# Mutating a minibinder against a PatA-like domain

The target is a PatA-like N-terminal domain-containing protein from Chloroflexota, and the sequence used here may be just one domain of it.

Target: MATTGSLREIPLAALIETGCRSRASARLRLRQGEWEGEIYFSDGEIVHAVCGDLRGEPALWRLLGWTEGQFVLEDEVRSPERTLYRPWQDLLLEGMRRAARPPDAASATTSSPSEWIARLRSVEGVLGVVICGPDGVVMAAEVPEGKGEAEGAVAVYLAATAEALADLLPLGAFEHAVVSEPQRRLLVLQRSPFIIGLVLSPQASPALVLSEALARLA

Starting binder: MSRYKRRRLDRIRRATGPYVSPEERKFDDFVDFAEELAEEGEDAEEIVREFEEILRENPFTRGREFSISRSGNITRVRLRKGDKEIDIVHRKPQ

Predicted structure:
Amino acid sequence: MATTGSLREIPLAALIETGCRSRASARLRLRQGEWEGEIYFSDGEIVHAVCGDLRGEPALWRLLGWTEGQFVLEDEVRSPERTLYRPWQDLLLEGMRRAARPPDAASATTSSPSEWIARLRSVEGVLGVVICGPDGVVMAAEVPEGKGEAEGAVAVYLAATAEALADLLPLGAFEHAVVSEPQRRLLVLQRSPFIIGLVLSPQASPALVLSEALARLA
Amino acid sequence: MSRYKRRRLDRIRRATGPYVSPEERKFDDFVDFAEELAEEGEDAEEIVREFEEILRENPFTRGREFSISRSGNITRVRLRKGDKEIDIVHRKPQ
Repeated sequence: MATTGSLREIPLAALIETGCRSRASARLRLRQGEWEGEIYFSDGEIVHAVCGDLRGEPALWRLLGWTEGQFVLEDEVRSPERTLYRPWQDLLLEGMRRAARPPDAASATTSSPSEWIARLRSVEGVLGVVICGPDGVVMAAEVPEGKGEAEGAVAVYLAATAEALADLLPLGAFEHAVVSEPQRRLLVLQRSPFIIGLVLSPQASPALVLSEALARLA
Repeated sequence: MSRYKRRRLDRIRRATGPYVSPEERKFDDFVDFAEELAEEGEDAEEIVREFEEILRENPFTRGREFSISRSGNITRVRLRKGDKEIDIVHRKPQ
């Protein structure tokens, strides 16, 4: 089944939301003058995007800037590969932010909290990741049993306490904190302006995880 | 070359754990610690009270016994209650 229309009447963001909420495998083909693009959906996520020679996120950022053109949404189309791994809500938010910014203002950011989730989750011994923004709001989380908000709160409070102690005495910069309990260990570190919590396996070494995590964030 | 750096770094991480200089100083009296680090004109006992208040205000640190140690450019604030432990680590530039 194919659905056709105009981006002028149905914005690309709405089409993406529809494609993801359907959870079906689908392809959204886009045409604006001489330019063509494709966005692929699978199981409620955006899994691939192409625009000319661009693939993945750069392609998606280009396509989200299109305010007119024609689309064809085709159901039951499998993606040929996967180049997008972030939740579609994060991709849309970032893409809409980029589309609204002047080009020079957009040049400074190379990584996002959702990209850090994948990198940090790959570290041996890490069972969960939560990333909090400068105001303490959870920006992204993959923590077992839906406990991202709880672990984020612990991380934020500990970082704030560490900074308050450093304001009082010349201790140096907060580097990390470790919460150790019989059934749970949480490593807290800061990559300004973000506060990161890593839920650890009981067998994991916090020192080794810290070293590896910092390497993955570089 | 990069494999040499990576293998060497991994070996160091496994052998040493968190870096601690050969001599770790623990402070039996937190007032003495505050006096050592306080700037001229600061009241060490007032600093200690503020330090304890900061820990008391945080739901995850209140009610815990704390100890402080320094090793080189690293200061470790350890908070303990029962079998639950929190380490807070600060590092100065070398």

The site centers on a target helix (A153 to L168), the following loop (L169 to G172) and a strand (A173 to E181). The 94-residue binder starts with its second and third helices against the target's helix and loop, and its third strand paired with the target's strand. Residues numbered above 94 are the target's, and lower numbers are the binder's unless marked otherwise.

Every structure and binding outcome here comes from computation, not experiment. Each mutant is compared with the working design, the best so far.

## A15K

Problem: What does A15K, in the first helix, do?

Solution: Predicted binding is essentially unchanged. Neither alanine nor lysine keeps steady contact with the target, so the added charge has no evident partner. The working design stays.

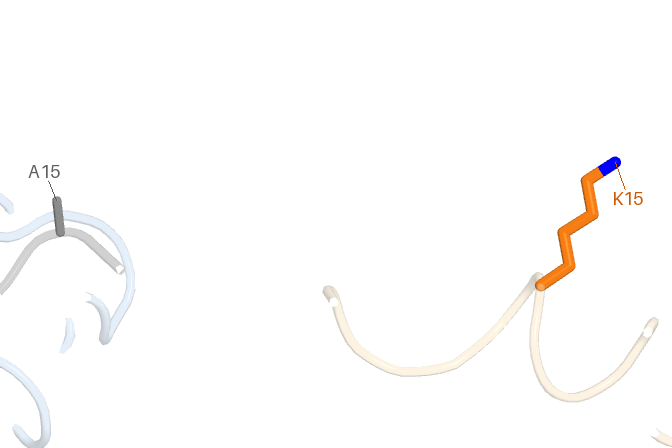
A15K, with no target residue close enough to draw; close-ups show old side chains in gray, new ones in orange and target residues in blue. Dashes in these pictures mark polar contacts in a single prediction; the text follows the consensus of the predictions, so the two can differ.

## N58A, D87R and K92N

Problem: How do N58A and K92N, in loops, combine with D87R in the third strand?

Solution: Predicted binding is sharply reduced, and the mutant is dropped. N58 hydrogen-bonded to T161 and the Y157 backbone, which alanine's side chain cannot do. K92 bonded to the P170 backbone, whereas asparagine only grazes L171 and G172. R87 keeps the backbone pairing with V178, but the binder shifts, and F33 and L37 lose their contacts with the target loop. The missing hydrogen bonds are plausible causes.

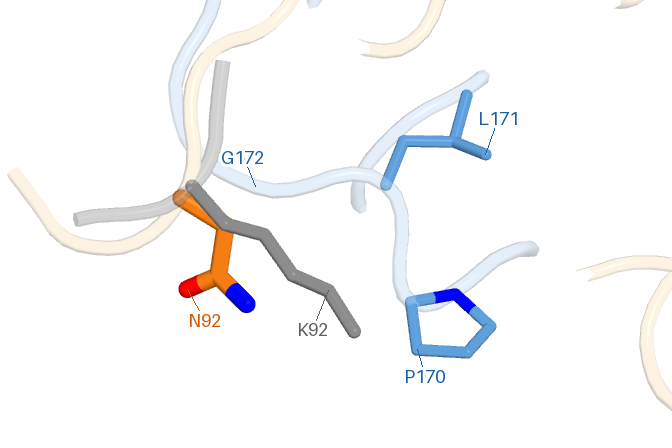
K92N beside target P170, L171 and G172.

## R6K, P18E and R91L

Problem: What follows from R6K and P18E in the first helix, plus R91L in the third strand?

Solution: Predicted binding holds about level. Positions 6 and 18 make no steady contact before or after. Leucine at 91 gives up the salt bridge to E175 but lies against E175 and R97 and keeps the backbone bond to A173. The binder also moves, bringing E23 and E24 against the target's Y85 and P87, which may offset the loss. Nothing is carried forward.

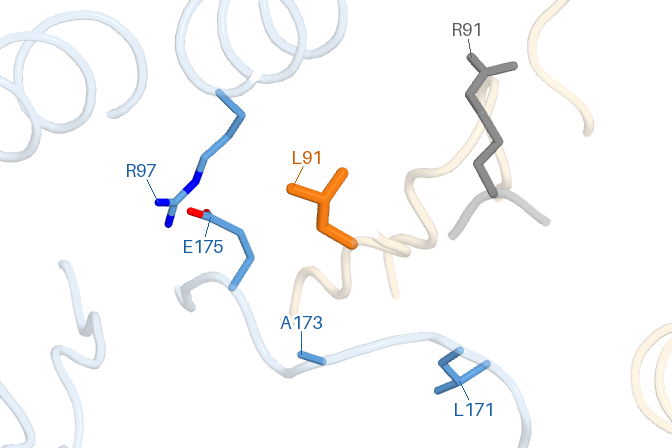
R91L with target R97, L171, A173 and E175.

## D83K, I86E and I88L

Problem: What happens with D83K just before the third strand, and I86E and I88L within it?

Solution: Predicted binding is greatly reduced, and no reliable placement of the binder emerges. Previously, D83 touched P182, I86 met L158 and V179, and I88 met A162 and F174. A charged glutamate among those nonpolar residues is the likeliest problem, though it is not tested alone. The mutant is discarded.

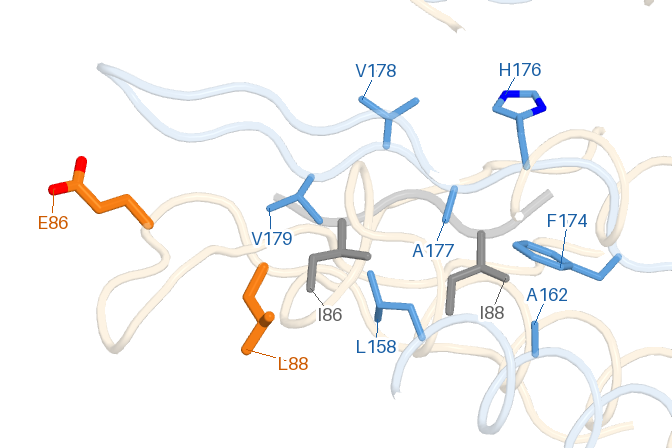
I86E and I88L laid onto the earlier pose, near target L158, A162, F174 and V179.

## R14V, L37T and V89T

Problem: How does the design take R14V and L37T in its helices, with V89T in the third strand?

Solution: Predicted binding is about the same. Position 14 stays off the interface, and T37 touches P170 as leucine did. Threonine, branched like valine and well suited to strands, preserves the backbone bonds from 89 to E175 and H176. The working design stands.

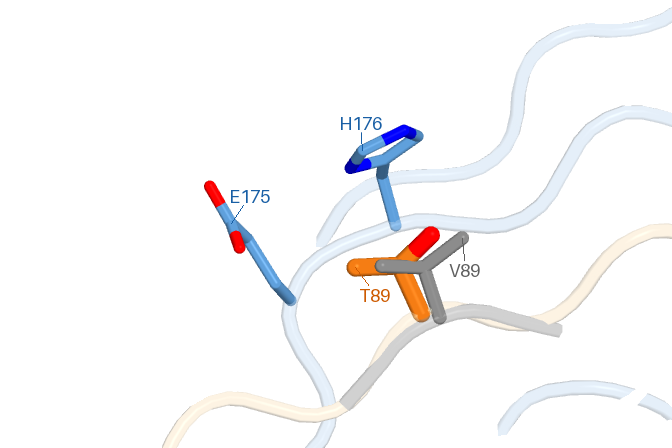
V89T beside target E175 and H176.

## H90Y

Problem: What does H90Y do in the third strand?

Solution: It leaves predicted binding effectively unchanged. Like histidine, tyrosine hydrogen-bonds to the A162 backbone and nestles against L171 through F174. Either polar ring seems able to do this job, and histidine stays for now.

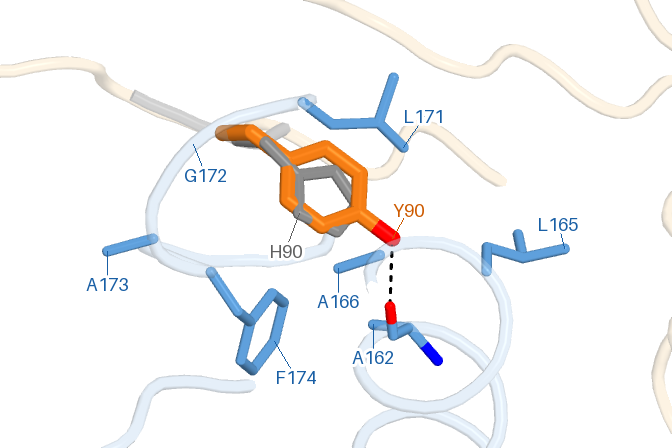
H90Y among target A162, L165, A166 and L171 to F174.

## F33I, I54A and I86M

Problem: What comes of F33I and I54A in the second and third helices, with I86M in the third strand?

Solution: Predicted binding shows no real change. I33 trades L169 and L171 for P170. A54 loses isoleucine's contacts with T161, A164 and L165, while M86 keeps V179 but not L158. F60 and I88 now reach L158, perhaps compensating. These mutations are not kept.

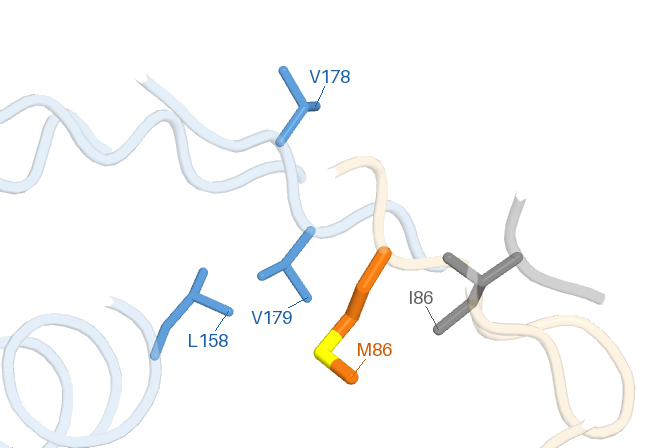
I86M near target L158, V178 and V179.

## T16F, D28S and H90Y

Problem: What if T16F in the first helix and D28S in the second accompany H90Y?

Solution: Predicted binding is improved, and this becomes the working design. Neither T16 nor D28 had a steady contact. Now F16 rests against G136 and A153, whose small size suits a large ring, and S28 meets Y157 and hydrogen-bonds to T161. Y90 keeps its bond to A162 and also reaches A166.

The binder settles differently, with M1 against A164, D167 and L168, while F33 and L37 leave the target loop. Since H90Y alone made no difference, the gain probably involves T16F, D28S or both.

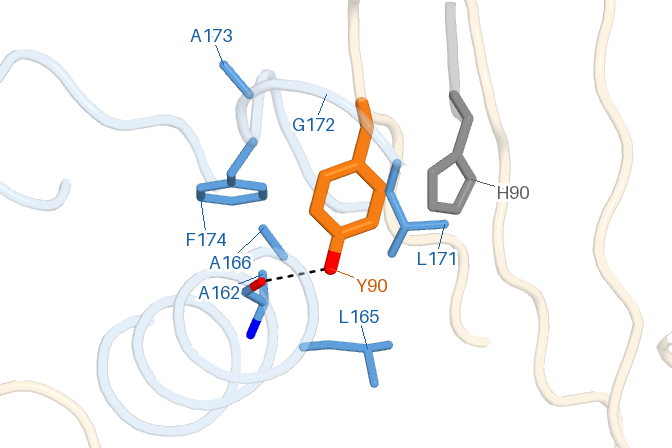
H90Y with target A162, L165, A166 and L171 to F174.

## K5E, R70M and R91K

Problem: How do K5E in the first helix, R70M in the first strand and R91K in the third fare?

Solution: Predicted binding is heavily reduced, so the mutant is set aside. K5 formed a salt bridge with D167, which glutamate would tend to repel. K91 keeps the backbone bond to A173 but loses the E175 salt bridge, and M70 gives up a faint touch on P170. The binder shifts and M1 disengages. An earlier mutant tolerated losing the E175 bridge, which points tentatively to K5E.

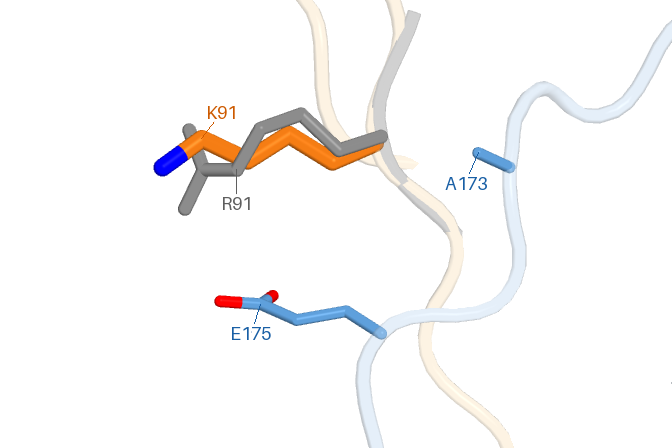
R91K beside target A173 and E175.

## E24A, V31A and E45K

Problem: What is the effect of E24A and V31A in the second helix, with E45K in the third?

Solution: The result is a large reduction in predicted binding. E24 lay against V154, Y157 and L158, and V31 against T161, A164 and L165. Neither alanine holds a steady contact, and K45 loses a marginal one with P170. The binder moves, again releasing M1. Shrinking both side chains probably leaves the target helix poorly covered, and the mutant is dropped.

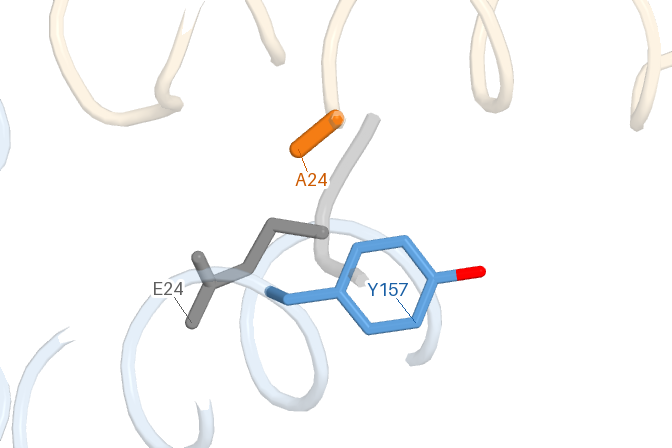
E24A near target Y157.

## E24L

Problem: What does E24L do in the second helix?

Solution: Predicted binding is improved. Leucine loses glutamate's contact with V154 but keeps Y157 and L158, while I88 gains L158 and A177. A nonpolar side chain likely suits this greasy patch because it covers the surface without burying a charge. E24L joins the working design.

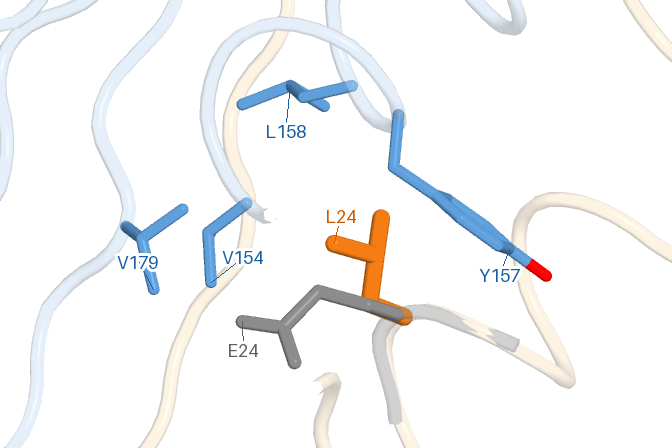
E24L with target V154, Y157, L158 and V179.

## A34D, E85A and V89I

Problem: How does A34D in the second helix combine with E85A and V89I in the third strand?

Solution: Predicted binding is much reduced. A85 and I89 preserve the strand's backbone bonds. A34 lightly touched L165, L168 and L169, but aspartate makes no steady contact, the binder shifts and M1 lets go. A charge facing these leucines is the most plausible cause, though it is not isolated. The working design stays.

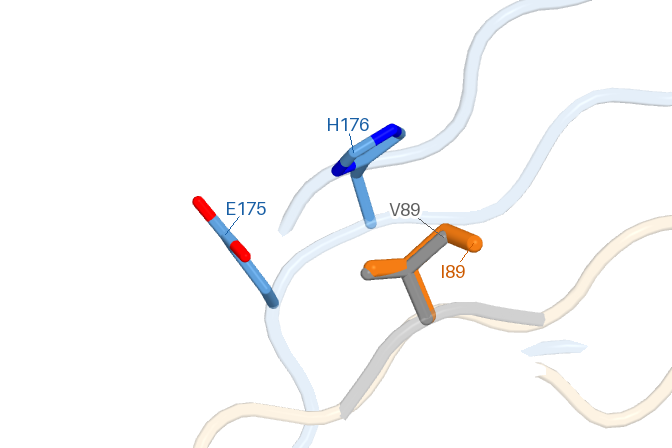
V89I beside target E175 and H176.

## V31G

Problem: What happens with V31G in the second helix?

Solution: Predicted binding is steeply reduced. Valine fitted against T161, A164 and L165, whereas glycine only brushes L165 and L168. The S28 hydrogen bond to T161 also disappears. Glycine probably leaves a gap and may loosen the binder's helix, so valine is retained.

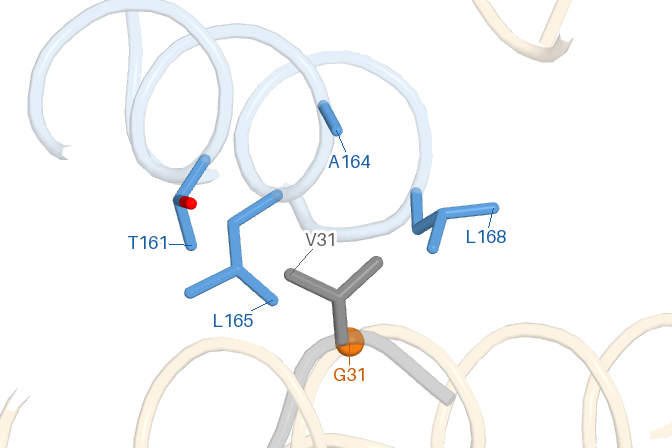
V31G facing target T161, A164, L165 and L168.

## V20M, R70L and D83S

Problem: What do V20M and D83S, in loops, do alongside R70L in the first strand?

Solution: Predicted binding is reduced. M20 keeps valine's contacts with V154 and Y157 and adds A153. L70 loses the faint touch on P170, and S83 only skims P182 and its neighbors. Elsewhere, I12 leaves A160 and S28 loses its bond to T161. The contacts do not single out a cause, and none of these mutations is kept.

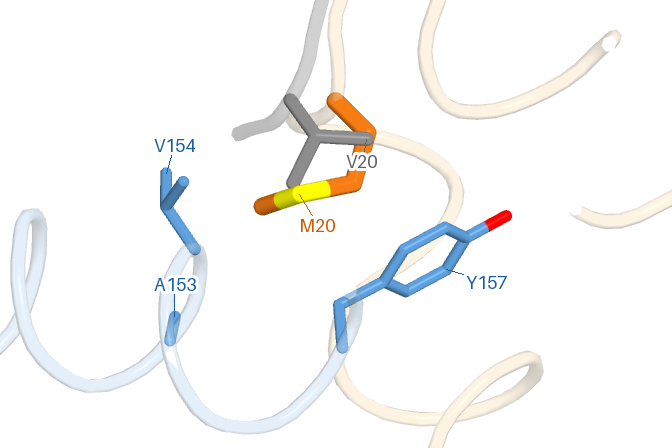
V20M near target A153, V154 and Y157.

## Y90F

Problem: What does Y90F do in the third strand?

Solution: This mutation reduces predicted binding. Phenylalanine touches the same residues as tyrosine but lacks the hydroxyl that bonds to the A162 backbone. Histidine also made that bond, suggesting that this pocket rewards a ring with a hydrogen-bond donor. Tyrosine stays.

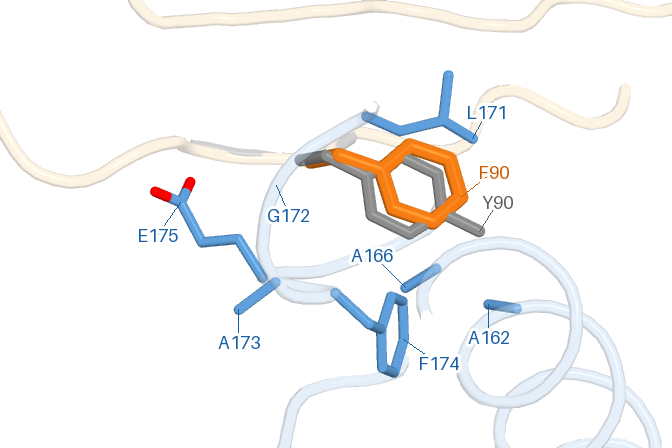
Y90F among target A162, A166 and L171 to E175.

## The final design

The best design carries T16F, E24L, D28S and H90Y. Its predicted binding is greatly improved over the start, and its interface is modelled with confidence.

Final binder: MSRYKRRRLDRIRRAFGPYVSPELRKFSDFVDFAEELAEEGEDAEEIVREFEEILRENPFTRGREFSISRSGNITRVRLRKGDKEIDIVYRKPQ

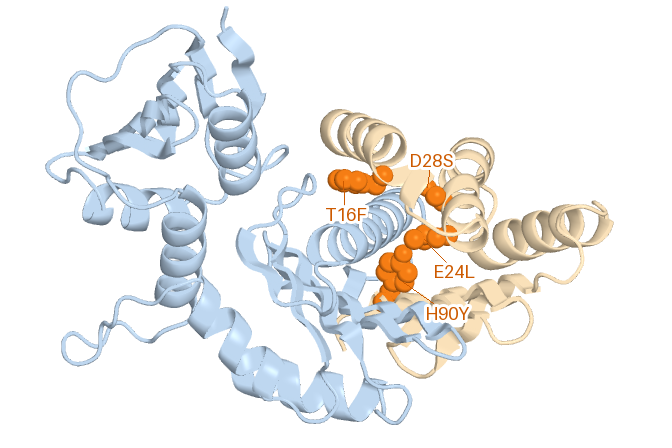
The final complex, with the target in pale blue, the binder in pale orange and the mutated side chains as orange spheres.

## What this target wants

The predictions favor nonpolar cover along the target helix, most clearly leucine at 24 against Y157 and L158, and valine at 31 against T161, A164 and L165. F16 near G136 and A153, and S28 bonded to T161, belong to the favored arrangement, though their separate contributions are unknown.

Along the target strand, they favor backbone pairing from binder positions 85, 87, 89 and 91, a nonpolar residue at 88, and a ring at 90 that can hydrogen-bond to the A162 backbone. Positive side chains on the first helix complement target acids: K5 pairs with D167, R8 with D135 and E163, and R11 with D135.

The predictions argue against glycine at 31 and phenylalanine at 90. Less certainly, since these changes came in groups, they also disfavor alanine at 24 or 31 and negative charge at 5, 34 or 86.